The target was the outer membrane chaperone Skp (OmpH) from Colwelliaceae.

Target sequence: MNKLIKSIAFTAAASSMLFAGNSLAADQKIGIVNVQQVISQLPQMADVQQTISTEFKEQIDGLKKLEGDIKYKIEKRQRDEAILSKKEIEALEAEINTLRQEYAGKAQPLQQALKRREQEEQQKILQLVKEAVDNVAEKEGYDLVIQQSAVAFSKPDHDISSMVVELASKTK

Starting minibinder: SREERLAGQKYLATQALNALEDALDVLEELAYQLGGEERDDALDDVYEAKEIVVAAYIAVQIAYNDAIEQ

Every structure and binding outcome described here was predicted by computation rather than measured.

The first mutant changed valine 54 to phenylalanine and tyrosine 57 to glutamine, both in the binder's second helix. Val54 had rested on the target's Ala107, and Tyr57 on its Gln111 and Leu114. The mutant was predicted to bind far worse than the starting design, which remained the current lead. No reliable binding arrangement emerged. A bulky ring may have been too large beside Ala107, or the loss of the tyrosine may have uncovered Leu114, but the two effects could not be separated.

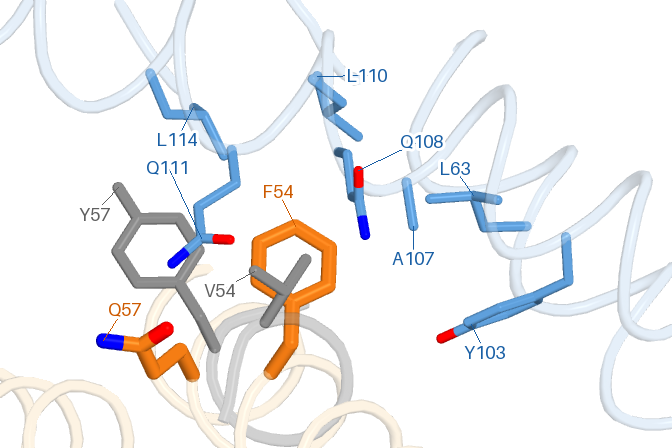
Valine 54 to phenylalanine and tyrosine 57 to glutamine near target Ala107, Gln111 and Leu114, with old side chains gray, new ones orange and target residues blue. The close-ups each come from a single predicted structure, whose polar contacts are dashed; a bond that most other predictions lack is treated as absent in the text.

Next, glutamate 21 to lysine in the first helix was paired with glutamate 69 to glutamine in the second. Glu21 had lain against target Lys115, close to the like charge of target Glu118, while Glu69 had formed a salt bridge with target Lys57. These swaps were expected to reduce affinity and were dropped. Lys21 formed a salt bridge with Glu118, and binder Tyr57 gained a hydrogen bond to the same residue, but Gln69 only grazed Lys57. The new pairing perhaps failed to repay the lost one, especially as it put a positive charge near Lys115.

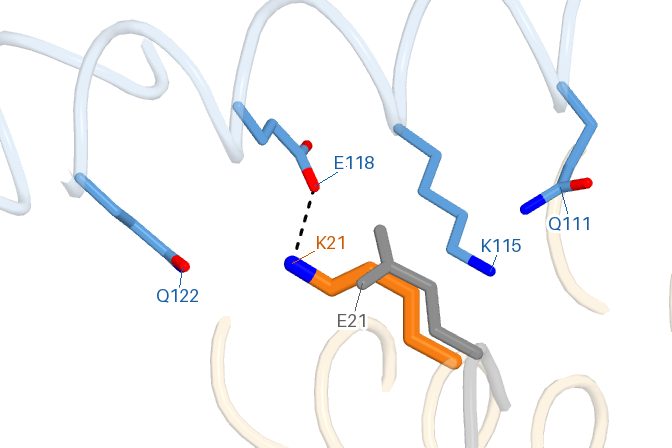
Glutamate 21 to lysine, with target Lys115 and Glu118.

Glutamate 51 to isoleucine and isoleucine 58 to tryptophan were tried together in the second helix. Glu51 had scarcely reached target Ala104, whereas Ile58 had nestled against target Leu63 and Leu110. Predicted binding was far worse, and neither swap was kept. The binder could not be placed with confidence. Crowding of the two leucines by the large indole was a plausible cause, although the swap at position 51 may have contributed.

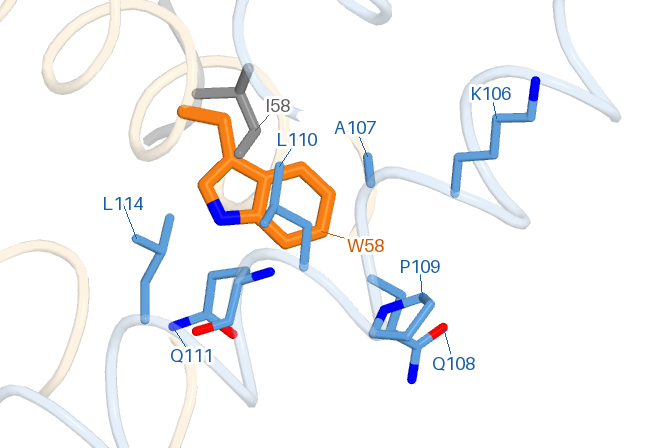
Isoleucine 58 to tryptophan, overlaid on the earlier design's pose, near target Ala107, Leu110 and Gln111.

Another mutant combined leucine 24 to serine, tyrosine 64 to lysine and glutamate 69 to asparagine. On the target, Leu24 had touched Gln111 and Glu69 had paired with Lys57. Tyr64 had covered the target's Gln49, Gln50 and Ser53, with a hydrogen bond to the Gln50 backbone. The combination was predicted to bind worse and was set aside. Ser24 hydrogen-bonded to Gln111, but Lys64 and Asn69 made only glancing contacts, and binder Gln61 lost its hold on target Gln49 and Ile60. A new polar bond probably could not offset this loosening along the second helix.

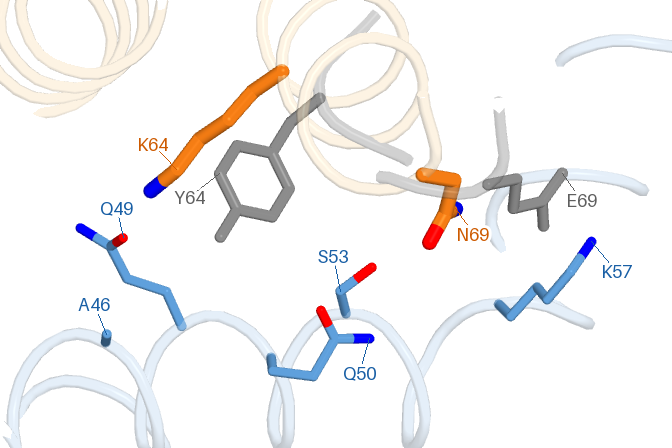
Tyrosine 64 to lysine and glutamate 69 to asparagine, with target Gln49, Gln50, Ser53 and Lys57.

Alanine 55 to leucine enlarged a second-helix residue that had just brushed target Tyr103. Expected affinity stayed about the same, so the starting design was still the current lead. Leu55 settled against the target's Tyr103 and Ala104, suggesting that this patch had room for a larger side chain but offered little reward for it.

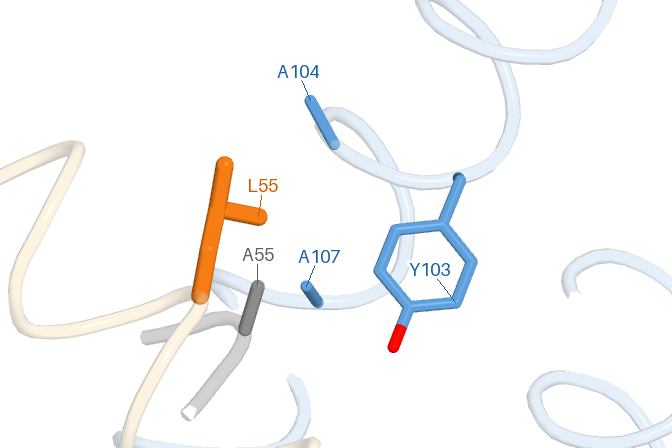
Alanine 55 to leucine, with target Tyr103, Ala104 and Ala107.

Asparagine 65 to serine shortened a second-helix side chain that had hydrogen-bonded to target Ser53 and leaned on target Ile60. This mutant was predicted to bind better and became the current lead. The contacts did not explain the gain, since Ser65 only skimmed the target. Binder Gln61 moved from Ile60 to target Leu114, but it had also reached that leucine in mutants that brought no improvement.

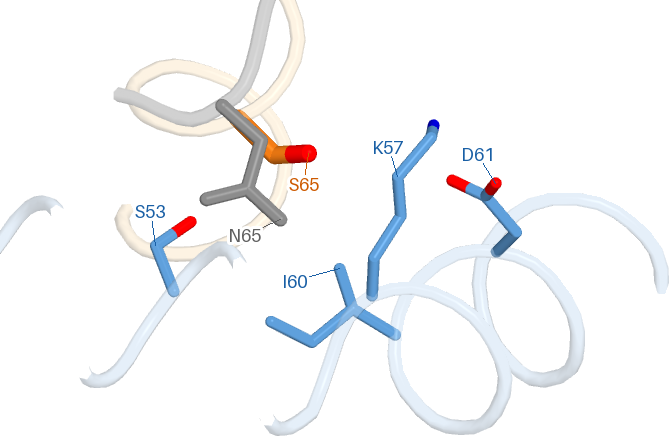
Asparagine 65 to serine, with target Ser53, Lys57, Ile60 and Asp61.

On that background came lysine 10 to leucine in the first helix and glutamine 61 to phenylalanine in the second. Lys10 had hydrogen-bonded to target Gln50, and Gln61 to target Gln49 while also touching target Leu114. The pair was expected to enhance affinity, and both swaps were carried forward. Leu10 lay against Gln49, and Phe61 fitted among the target's Ile52, Ile60, Leu114 and Glu118. The binder also shifted, bringing its Glu4 and Ala7 onto the target's Pro43, Ala46 and Gln49, while its Leu17 and Leu24 lost their contacts. An aromatic ring probably suited the cluster of aliphatic side chains better than a polar amide had, though neither swap was tested alone.

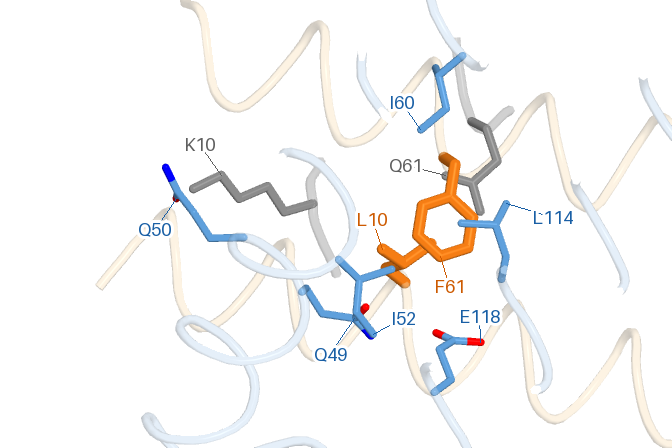
Glutamine 61 to phenylalanine and lysine 10 to leucine, with target Gln49, Ile52, Ile60 and Leu114.

Leucine 10 to valine then trimmed the side chain resting on target Gln49. Predicted binding hardly changed, and leucine was retained. Val10 still reached Gln49, so either aliphatic residue seemed adequate. Some contacts elsewhere lapsed without evident cost, including the salt bridge from binder Glu69 to target Lys57.

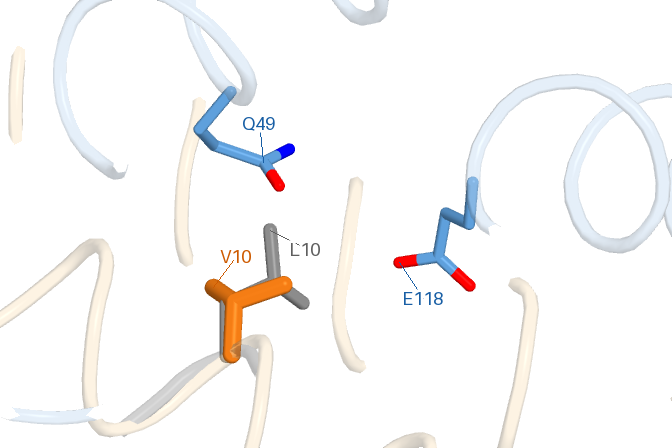
Leucine 10 to valine, with target Gln49 and Glu118.

Glutamine 15 to leucine altered a first-helix residue in faint contact with the target's Gln36 and Gln122. The swap was expected to leave affinity much as it was, and it was not adopted. Leu15 pressed against Gln36, but a nonpolar group presumably had little to gain from so polar a partner.

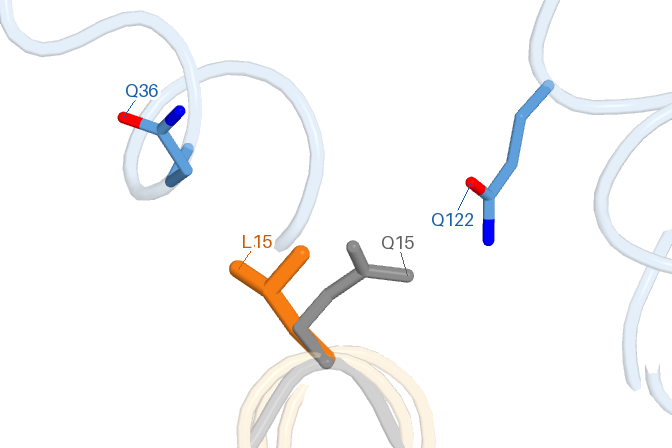
Glutamine 15 to leucine, with target Gln36 and Gln122.

Tyrosine 57 to glutamate and isoleucine 58 to valine changed neighbours in the second helix. In the current lead, Tyr57 had spanned the target's Gln111, Leu114 and Lys115 and hydrogen-bonded to its Glu118, while Ile58 had met its Leu63, Leu110 and Gln111. The mutant was predicted to bind worse and was discarded. Glu57 hydrogen-bonded to Gln111 but placed a negative charge near Glu118, and Val58 touched target Ala107 and Gln111 without reaching the leucines. Binder Thr14 and Asn18 also lost contacts. Charge repulsion and poorer hydrophobic packing were both plausible causes.

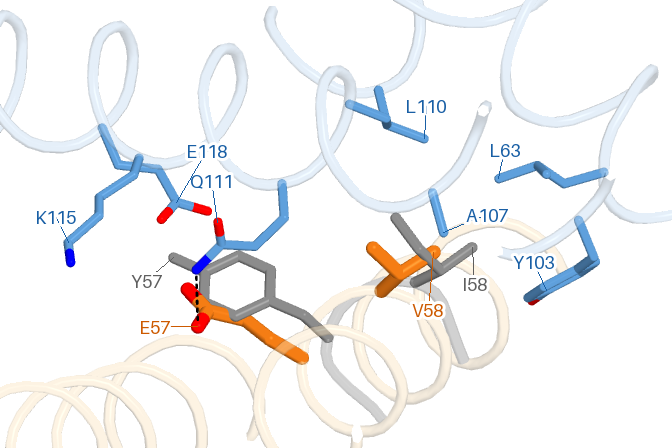
Isoleucine 58 to valine and tyrosine 57 to glutamate, with target Leu63, Leu110, Gln111 and Glu118.

Near the binder's amino terminus, glutamate 4 to serine shortened a residue that had lain on target Pro43. The mutant was predicted to bind about as well as the current lead, which stayed in place. Ser4 made only marginal contact with the target's Ser40, Pro43 and Ala46, implying that close packing here mattered little.

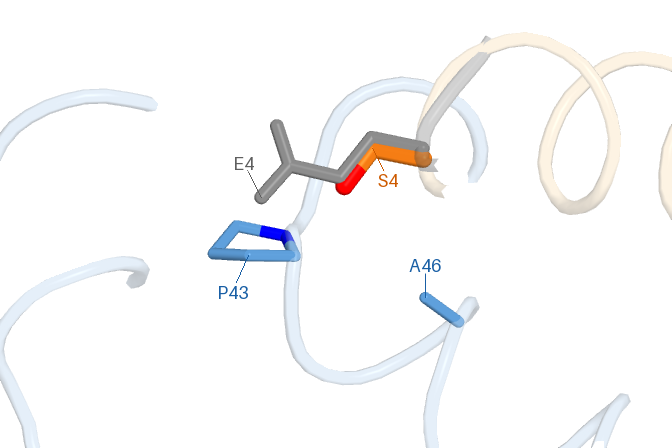
Glutamate 4 to serine, with target Pro43 and Ala46.

Glutamate 4 to glutamine removed the charge beside target Pro43 while preserving the length of the side chain. No real change in affinity was expected, and glutamate stayed. Gln4 kept the proline contact, which apparently did not depend on a negative charge.

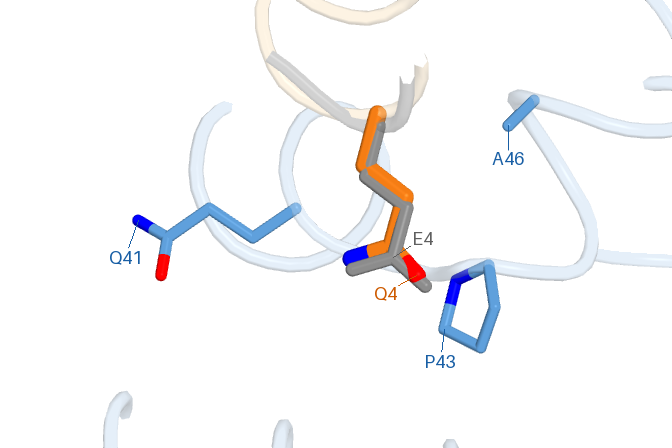
Glutamate 4 to glutamine, with target Gln41, Pro43 and Ala46.

The next mutant joined glutamate 4 to lysine with tyrosine 11 to leucine and phenylalanine 61 to leucine. Glu4 had touched target Pro43, and Tyr11, also in the first helix, had spread across the target's Gln36, Ile39, Ser40, Met45 and Gln122. Phe61 had occupied the site formed by target Ile52, Ile60, Leu114 and Glu118. Together the swaps were expected to reduce affinity greatly, and none was kept. Lys4 had no lasting contact, Leu11 retained only Met45, and Leu61 only Leu114. Binder Leu12 and Thr14 lost packing as well. Because position 4 had tolerated other swaps, the loss of the two rings was the likelier cause, although an effect of the lysine could not be excluded.

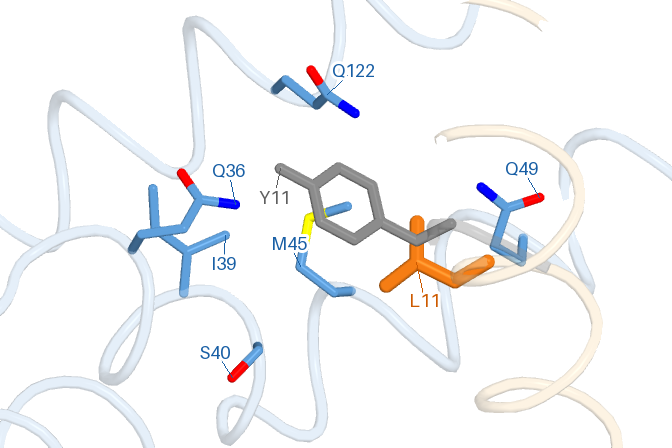
Tyrosine 11 to leucine, with target Gln36, Ile39, Ser40, Met45 and Gln122.

Alanine 19 to glutamine, alanine 49 to glycine and serine 65 to asparagine were then made in the binder. Neither alanine had been in sustained contact with the target, and Ser65 had only grazed target Ser53. Predicted to bind better, this mutant became the current lead. Asn65 recovered its hydrogen bond to Ser53 and binder Tyr11 gained one to target Gln122, while binder Tyr64 lost its bond to the backbone of target Gln50. The binder's Gln19 and Gly49 stayed out of the interface. Since removing Asn65 had earlier been favorable, its return could not simply take the credit. Its value may have changed when the binder shifted, or the other swaps may have acted indirectly.

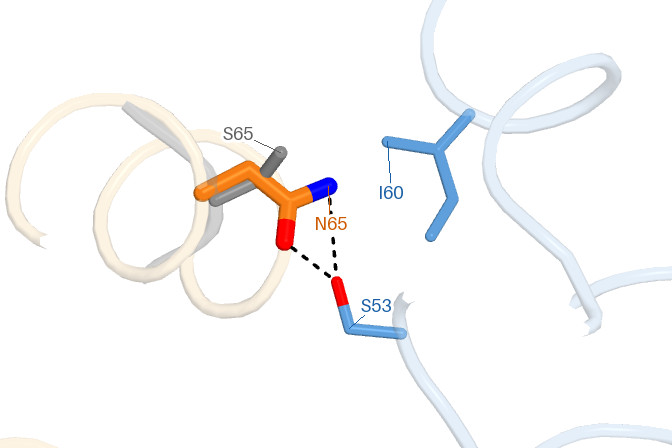
Serine 65 to asparagine, with target Ser53 and Ile60.

A further mutant carried glutamate 4 to arginine, valine 26 to tryptophan and glutamate 69 to aspartate. Glu4 had rested on target Pro43 and Ala46, Val26 had lacked a regular partner on the target, and Glu69 had paired with target Lys57. Predicted binding was essentially unchanged, and the swaps were left behind. Arg4 kept the same contacts, Trp26 remained outside the interface, and the shorter Asp69 hardly reached Lys57. That salt bridge thus appeared dispensable in this setting.

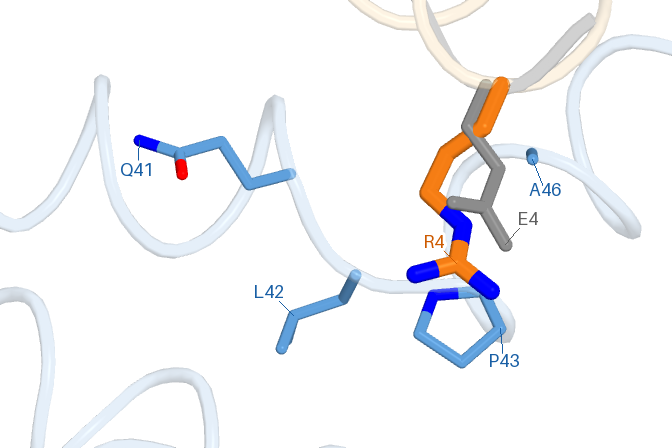
Glutamate 4 to arginine, with target Gln41, Leu42, Pro43 and Ala46.

The best design overall was predicted to bind far better than the start, with a confidently modelled interface. It carried lysine 10 to leucine, alanine 19 to glutamine, alanine 49 to glycine and glutamine 61 to phenylalanine, position 65 having returned to asparagine.

Final sequence: SREERLAGQLYLATQALNQLEDALDVLEELAYQLGGEERDDALDDVYEGKEIVVAAYIAVFIAYNDAIEQ

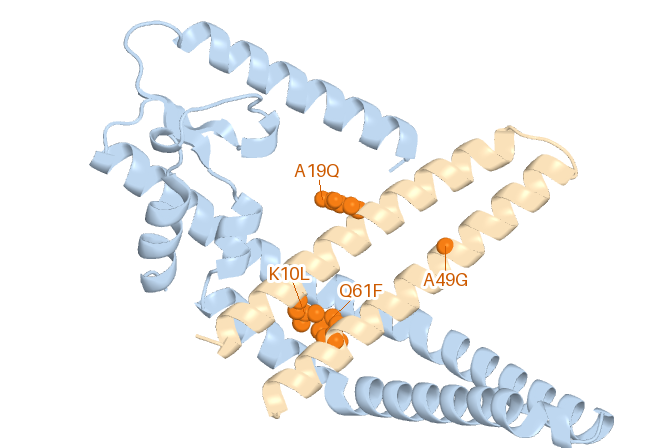
The final complex, with the target pale blue, the binder pale orange and the side chains that differ from the start shown as orange spheres.

For this target, the predictions favored an aromatic anchor on each binder helix: Phe61 against the target's Ile52, Ile60 and Leu114, and Tyr11 across its Gln36, Ile39, Ser40 and Met45, with a hydrogen bond to its Gln122. Along the second helix they favored a compact Val54 at target Ala107, Tyr57 over target Gln111 and Lys115, a medium-sized aliphatic Ile58 at target Leu63 and Leu110, and Tyr64 on target Gln49 and Ser53. These preferences were inferred from combined swaps. Binder position 10 accepted leucine or valine, position 65 took serine or asparagine according to context, and position 4 was permissive. Leucine at 15 or 55 added no predicted benefit.

The predictions disfavored mutants that traded the interface rings for leucine or for polar or charged side chains, put large aromatics at binder position 54 or 58, or introduced a like charge beside the target's Lys115 or Glu118.